Edits to a minibinder against a Klebsiella pneumoniae carbohydrate kinase family protein

The target is a carbohydrate kinase family protein from Klebsiella pneumoniae.

Target sequence: SKLAPSPLAAMDQGQSARLLQAAKARGVTTSFDLIAPNEETLELLRPLLPSVDYFMPSLEEAAFLSGETQPEAIGRFFLALGVGTCILKDGENGSWLIGRDGGPQHIAPWPVEAVDTTGCGDSYCGGFIAALARGLSVKAACDVASAVAALVATGMGSDAGVVDWEQTQAFMAAHRP

Starting binder sequence: MKKPKHRVLESPNGPVEYYLEVVDDPDGDPPPTITSYLLNKNGKVGKITIFAPEIEDEDAVRELWDALIAAIEAAND

Structure prediction before any mutation:
Amino acid sequence: SKLAPSPLAAMDQGQSARLLQAAKARGVTTSFDLIAPNEETLELLRPLLPSVDYFMPSLEEAAFLSGETQPEAIGRFFLALGVGTCILKDGENGSWLIGRDGGPQHIAPWPVEAVDTTGCGDSYCGGFIAALARGLSVKAACDVASAVAALVATGMGSDAGVVDWEQTQAFMAAHRP
Amino acid sequence: MKKPKHRVLESPNGPVEYYLEVVDDPDGDPPPTITSYLLNKNGKVGKITIFAPEIEDEDAVRELWDALIAAIEAAND
Repeated sequence: SKLAPSPLAAMDQGQSARLLQAAKARGVTTSFDLIAPNEETLELLRPLLPSVDYFMPSLEEAAFLSGETQPEAIGRFFLALGVGTCILKDGENGSWLIGRDGGPQHIAPWPVEAVDTTGCGDSYCGGFIAALARGLSVKAACDVASAVAALVATGMGSDAGVVDWEQTQAFMAAHRP
Repeated sequence: MKKPKHRVLESPNGPVEYYLEVVDDPDGDPPPTITSYLLNKNGKVGKITIFAPEIEDEDAVRELWDALIAAIEAAND
């Protein structure tokens, strides 16, 4: 495969936004995760965000981009830019679910002894999508996503953070308060 | 969730090639997804994931991908 530089040059500005717009026009669900954001990232995001159903940055990344410090204010910032739902991943502190209706919801972490947190953000997003595809509510999908990330952090998953559904469900059943 | 199987689709137009990874689950649950990346001059800055519960197999994902590319190409003319 080939990775091309960002199309911020004259020819390809807006192709990612058009991809997201085309997906939304066909009734399919879209999500977006941040990777290594910098001072230029927010302006790249603005044309994309109105077509993002689930925006799932880390709390730290989202705070950096928004200039806000509290989860509700951070979520509101990105909601105002057009995302459908903002999910702020906060590692050992759990995650925050912030939608257009209602206040922020804190998703409790699954306490584990972390060995290596590599891939946990990606694993969260994958678990979330898998749970939504199975018909779970958004909040329940965040619970599953959090559990998947916890299992990855302990080293229970394979390389690239793959964790099987049955293993995740067993973990949650054994550790639910 | 299993490690995504890497499928790279070459863009038919322009000097910049995009690739999308079609992620499928060999167990057939959940349905496959389409992954694309937002790039800047320094590399990947974001990951786009597109999915729908009603998309049941790789053929349906491929049809969605082709439709999305066609829409992008039409907008670029």

All structures and binding effects here are model predictions, and experiments might show something different.

The first design makes p.Ala71Glu and p.Ile72Tyr in the binder's helix, where Ala71 grazes target Ala22 and Ile72 rests on target Gln15, Arg18 and Leu19. For predicted binding, the pair is beneficial, and the design becomes the running best. Glu71 forms a salt bridge with target Arg26, while Tyr72 covers target Gln15 and Leu19. The charge pairing plausibly helps, although neither edit is tested alone.

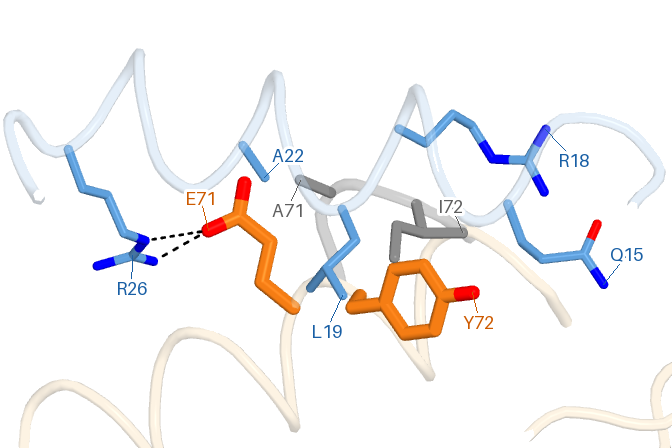
Edits p.Ala71Glu and p.Ile72Tyr (old side chains gray, new orange) with target Gln15, Leu19 and Arg26 (blue). Here and below, any dashes link polar atoms that lie close in one sampled model; the text counts only contacts that most of the models share.

Edits p.Gly14Tyr and p.Leu20Phe replace a loop glycine brushing target Lys2 and a strand leucine lying against target Leu19. Versus the running best, this design is predicted to bind far worse. Tyr14 reaches target Met11, but Phe20 finds no lasting contact. The ring may fit poorly, or the loop may need glycine's flexibility.

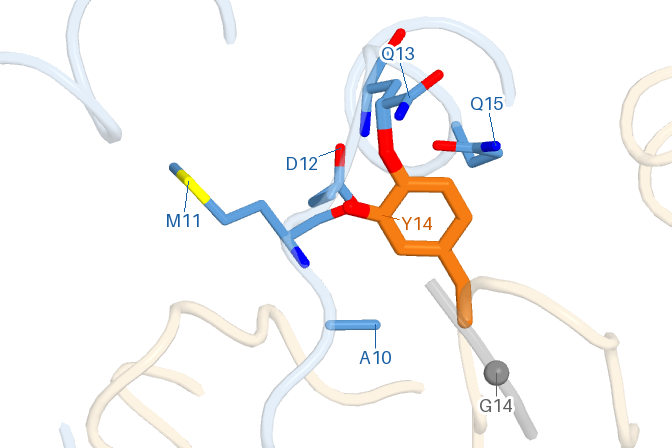
Edit p.Gly14Tyr near target Met11, with the old binder overlaid on the new pose.

The strand edits p.Glu17Gln and p.Ile48Leu alter a glutamate touching target Ala10 and an isoleucine set against target Ser16, Leu20 and Phe32. The result is a much weaker predicted hit than the running best. Gln17 loses its contact, whereas Leu48 keeps the same partners. The lost charge or altered branching could matter, but the contacts hardly explain so large a drop.

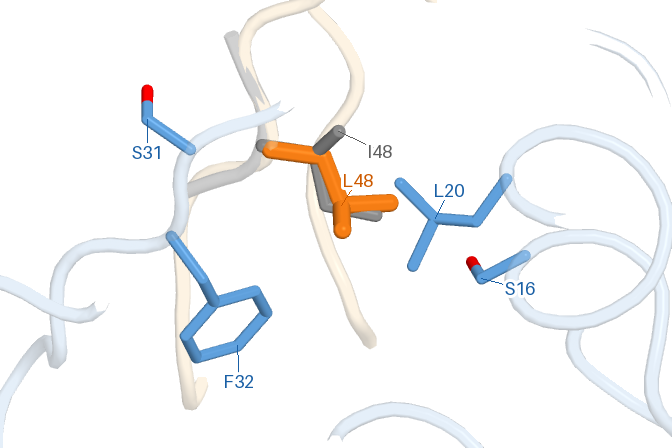
Edit p.Ile48Leu with target Ser16, Leu20 and Phe32.

Next, p.Glu17Gln accompanies p.Ile50Thr. Binder Glu17 touches target Ala10, and Ile50, in the strand that pairs with the target, contacts target Leu19, Ala23 and Val28. Given these edits, the model expects greatly diminished binding. Gln17 again disengages, and Thr50 meets target Val28 and Thr30, suggesting that a smaller, polar side chain cannot cover the hydrophobic face of the target helix.

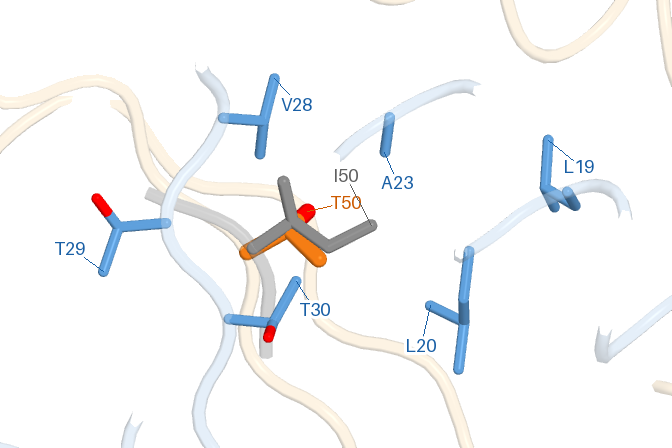
Edit p.Ile50Thr with target Leu19, Ala23, Val28 and Thr30.

Edits p.Phe51Asn and p.Pro53Glu lie at the pairing strand's end and in the following loop. Binder Phe51 contacts target Thr29, Tyr54, Ile129 and Leu132, and Pro53 also meets that leucine. This variant is expected to bind the target far worse. The pose shifts, Asn51 retains only a backbone hydrogen bond to target Thr29 and packing with Ile129, and Glu53 skims target Ala133. Polar residues seem ill suited to this hydrophobic patch.

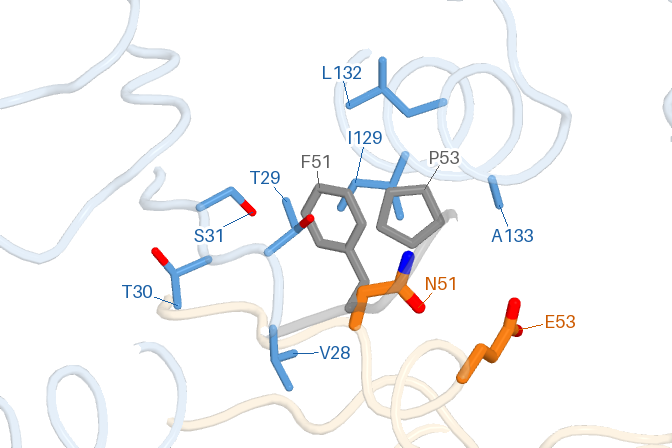
Edits p.Phe51Asn and p.Pro53Glu with target Thr29, Ile129 and Leu132.

Also in the pairing strand, p.Gly46His and p.Ile48Thr replace a glycine lightly touching target Phe32 through Ile35 and the isoleucine on target Ser16, Leu20 and Phe32. For modelled binding, they are strongly detrimental. His46 meets target Leu8 and Phe32, Thr48 keeps only target Leu20, and the binder shifts, losing packing by its Tyr37 and Leu38. Crowding and reduced hydrophobic surface may both contribute.

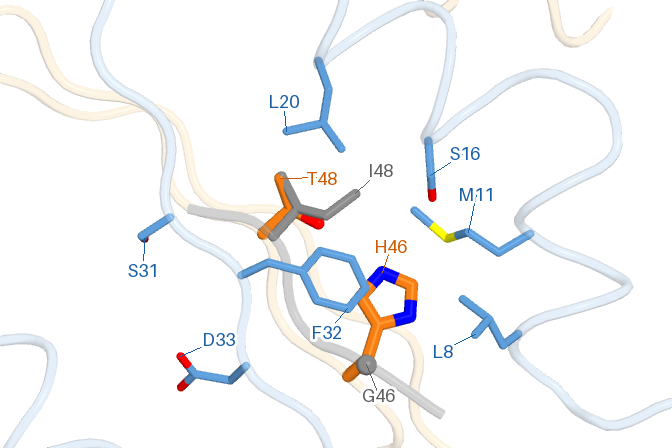
Edits p.Gly46His and p.Ile48Thr with target Leu8, Leu20 and Phe32.

Edits p.Lys44Ile and p.Thr49Ser change a loop lysine grazing target Ile35 and a strand threonine hydrogen-bonded to target Ser31. Against the running best, computed binding is far worse. Ile44 contacts target Leu8 and Ser49 preserves the hydrogen bonds, yet the pose moves. One possibility is that serine supports the strand less well than branched threonine.

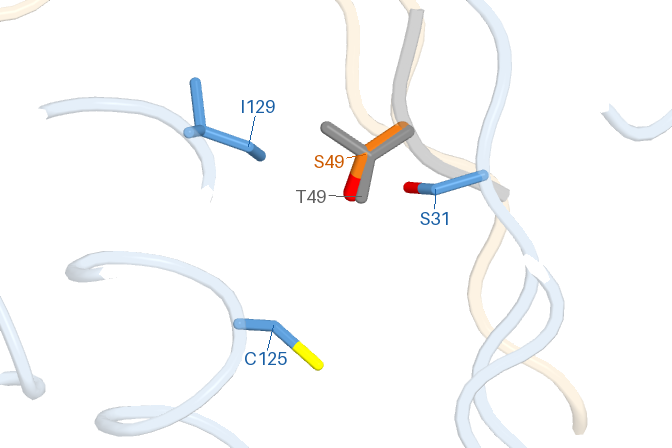
Edit p.Thr49Ser with target Ser31, Cys125 and Ile129.

Another design combines p.Leu39Arg and p.Asn40Asp. Binder Leu39 touches target Ala10 and bonds backbone to backbone with target Asp12, while the adjoining loop asparagine brushes target Asn38, Glu40 and other nearby residues. This binder is a predicted hit comparable to the running best, and is not kept. Arg39 retains the backbone bond, which presumably depends little on this side chain, and Asp40 hydrogen-bonds to target Asn38.

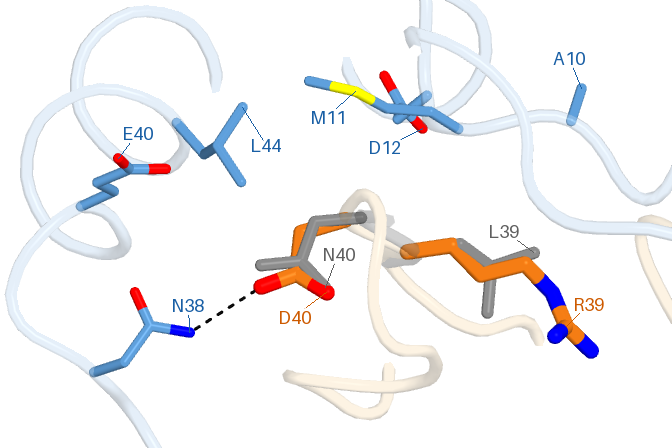
Edits p.Leu39Arg and p.Asn40Asp with target Ala10, Asp12 and Asn38.

Edits p.Glu10Arg and p.Phe51Asp replace a first-strand glutamate without stable target contact and the phenylalanine spanning target Thr29, Tyr54, Ile129 and Leu132. The model expects sharply diminished binding. Arg10 stays unengaged, and Asp51 keeps its backbone bond but packs against target Ile129 alone. As with asparagine, loss of the ring is the likely cost.

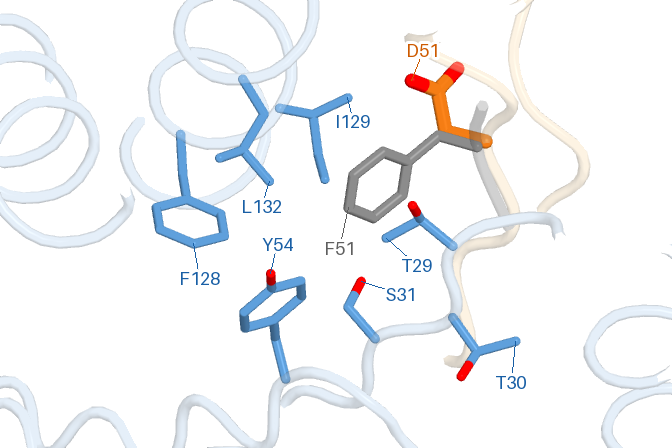
Edit p.Phe51Asp with target Thr29, Tyr54, Ile129 and Leu132.

In the binder's loops, p.Gly14Ile and p.Lys41Ala change the glycine near target Lys2 and a lysine salt-bridged to target Glu40. The variant is predicted to bind the target worse. Ile14 and Ala41 only graze target Gln13 and Leu8, respectively. The lost salt bridge may be responsible, although the earlier design replacing Gly14 also falls behind.

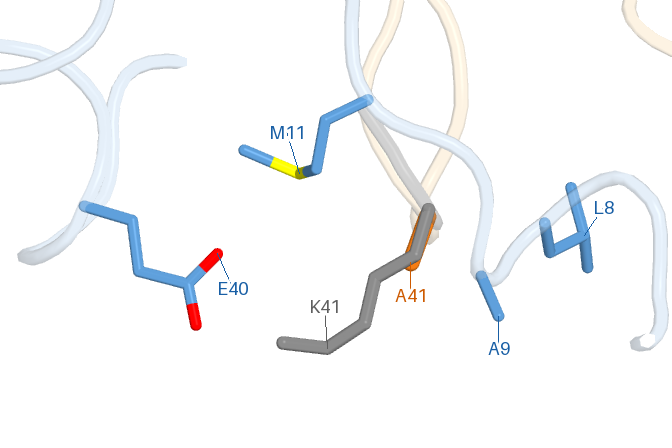
Edit p.Lys41Ala with target Leu8 and Glu40.

Edits p.Glu10Val and p.Ile48Thr return to the unengaged glutamate and the isoleucine contacting target Ser16, Leu20 and Phe32. For predicted binding, the combination is highly detrimental. Val10 has no lasting partner, and Thr48 holds target Leu20 and Phe32 but loses Ser16. Since the leucine design also fares poorly, this site may need isoleucine's shape as well as its hydrophobicity.

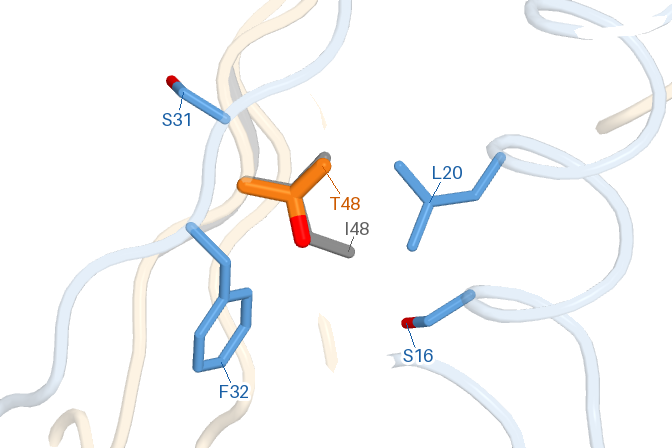
Edit p.Ile48Thr with target Ser16, Leu20 and Phe32.

Edits p.Pro30Ala and p.Leu38Met replace a loop proline on target Gly126 and Ile129 and a strand leucine on target Asp12, Phe32 and Leu48. Versus the running best, this design is predicted to bind better, and both edits are carried forward. Met38 adds target Ser16 and Leu44 to leucine's partners, perhaps because its longer, flexible chain fills the space better. Ala30 makes little contact, but binder Asp25 and Asp27 gain salt bridges to target Arg134, suggesting a rearranged loop. Either edit could account for the gain.

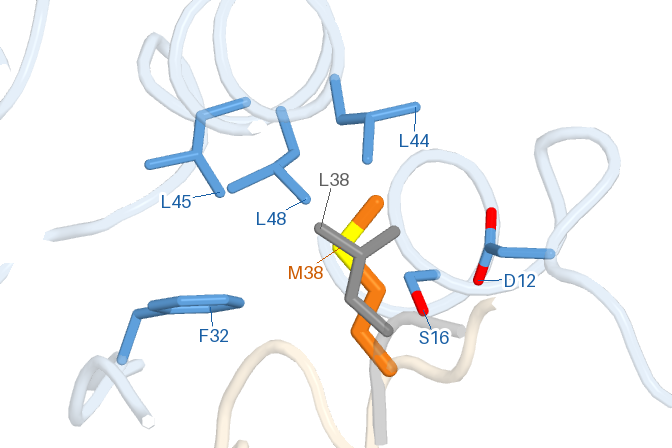
Edit p.Leu38Met with target Ser16, Phe32, Leu44 and Leu48.

The loop edits p.Asn40Gln and p.Pro53Ser change an asparagine skimming target Ala10, Met11 and Leu44 and a proline resting on target Thr29 and Leu132. The binder is a weaker predicted hit than the new running best. Gln40 meets target Leu44, and Ser53 hydrogen-bonds to target Thr29 while retaining Leu132. Binder Lys47, however, loses its salt bridge to target Asp122, which may outweigh these gains.

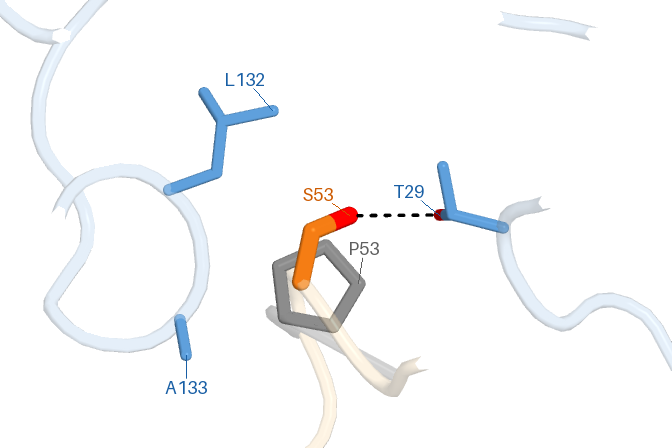
Edit p.Pro53Ser with target Thr29, Leu132 and Ala133.

Edits p.Phe51Leu and p.Pro53Trp replace residues that share target Thr29 and Leu132, the phenylalanine also touching target Ile129. Given both, the model expects greatly diminished binding. Leu51 no longer reaches target Leu132, Trp53 lies on target Leu132 and Ala133, and binder Glu71 loses its salt bridge. Hydrophobicity alone may be insufficient at position 51, though the bulky tryptophan could also interfere.

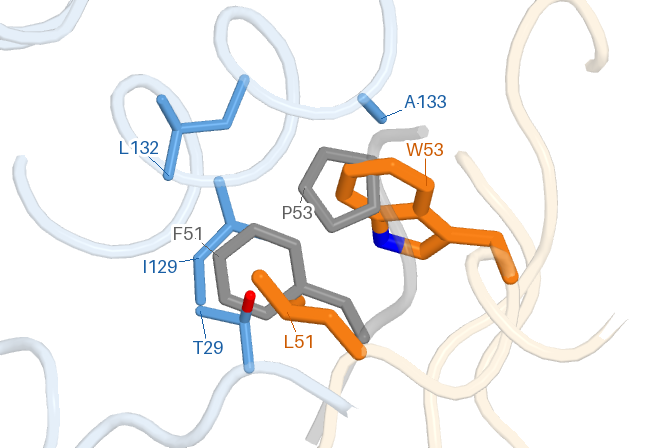
Edits p.Phe51Leu and p.Pro53Trp with target Thr29, Ile129, Leu132 and Ala133.

Edits p.Pro15Leu and p.Leu68Asn alter a strand proline grazing target Lys2 and Ala9 and a helix leucine against target Ala22, Ala23 and Arg26. This variant is expected to bind the target much worse. In a shifted pose, Leu15 contacts target Ala10 through Gln13, while Asn68 scarcely reaches target Leu19. The added contacts apparently cannot replace hydrophobic packing between the helices.

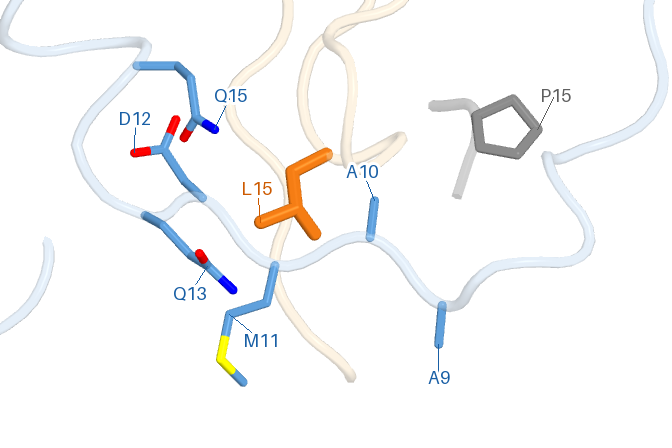
Edit p.Pro15Leu near target Ala10 through Gln13, with the old binder overlaid on the new pose.

Edits p.Met38Ile and p.Leu68Glu replace the methionine among target Asp12, Ser16, Phe32, Leu44 and Leu48 and the leucine on target Ala22, Ala23 and Arg26. For computed binding, they are severely detrimental. The binder shifts, Ile38 merely brushes target Met11 and Ser16, and Glu68 forms a salt bridge with target Arg18. That bridge seems poor compensation for the packing lost at both sites.

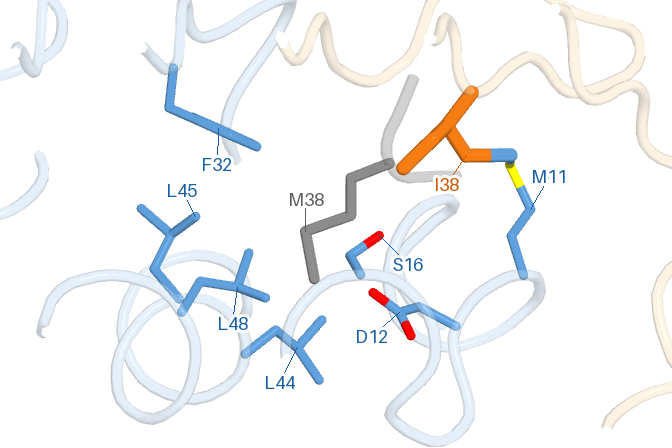
Edit p.Met38Ile with target Ser16, Phe32, Leu44 and Leu48.

Edits p.Asn42Lys and p.Ala67Arg change a loop asparagine and a helix alanine that lightly touch target Asn38 and Arg26, respectively. Versus the running best, the design is predicted to bind about equally well, and is not kept. Lys42 still grazes target Asn38, and Arg67 sits near the like charge of target Arg26. Both positions appear peripheral enough to tolerate these changes.

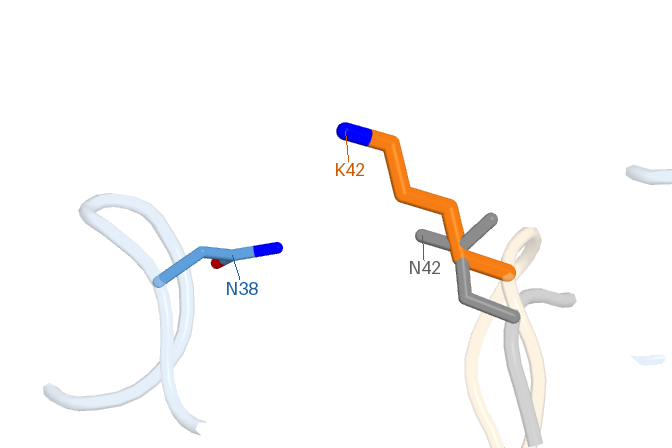
Edit p.Asn42Lys with target Asn38.

The overall best design carries p.Pro30Ala, p.Leu38Met, p.Ala71Glu and p.Ile72Tyr. It is predicted to bind far better than the starting binder, with a confidently modelled interface.

Final binder sequence: MKKPKHRVLESPNGPVEYYLEVVDDPDGDAPPTITSYMLNKNGKVGKITIFAPEIEDEDAVRELWDALIAEYEAAND

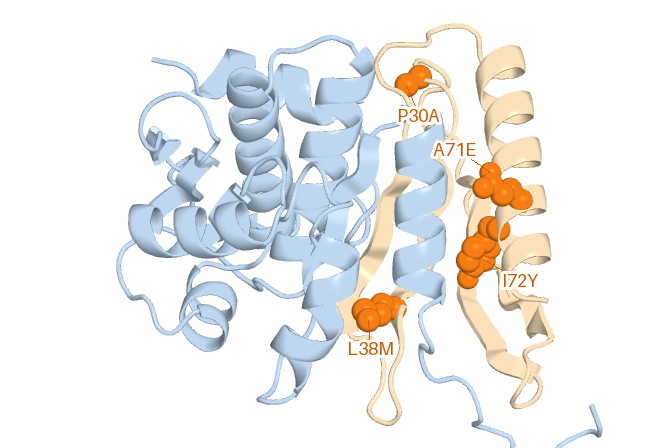
The final complex, with the target pale blue, the binder pale orange and side chains that differ from the start as orange spheres.

The predictions favor a binder strand whose residues 45, 47, 49 and 51 pair backbone to backbone with target Ile35, Asp33, Ser31 and Thr29. Along it, they favor Ile48 against target Leu20 and Phe32, Ile50 against target Leu19, Ala23 and Val28, and aromatic Phe51 against target Ile129 and Leu132. Flexible Met38 extends the hydrophobic contact to target Leu44 and Leu48, while binder Leu68 and Tyr72 cover the target helix. Complementary charges surround this core: binder Glu71 faces target Arg26, binder Lys47 faces target Asp122, and binder Asp25, Asp27 and Asp29 gather at target Arg134.

Because the edits come in pairs, individual preferences remain inferences. The predictions disfavor designs with polar residues at binder positions 48, 50, 51 or 68, or with replacements for Gly14 or Pro53. Even conservative changes, such as Ile38, Leu48 and Ser49 in the binder, occur in designs with much weaker predicted binding, and new peripheral contacts do not appear to make up for lost core packing.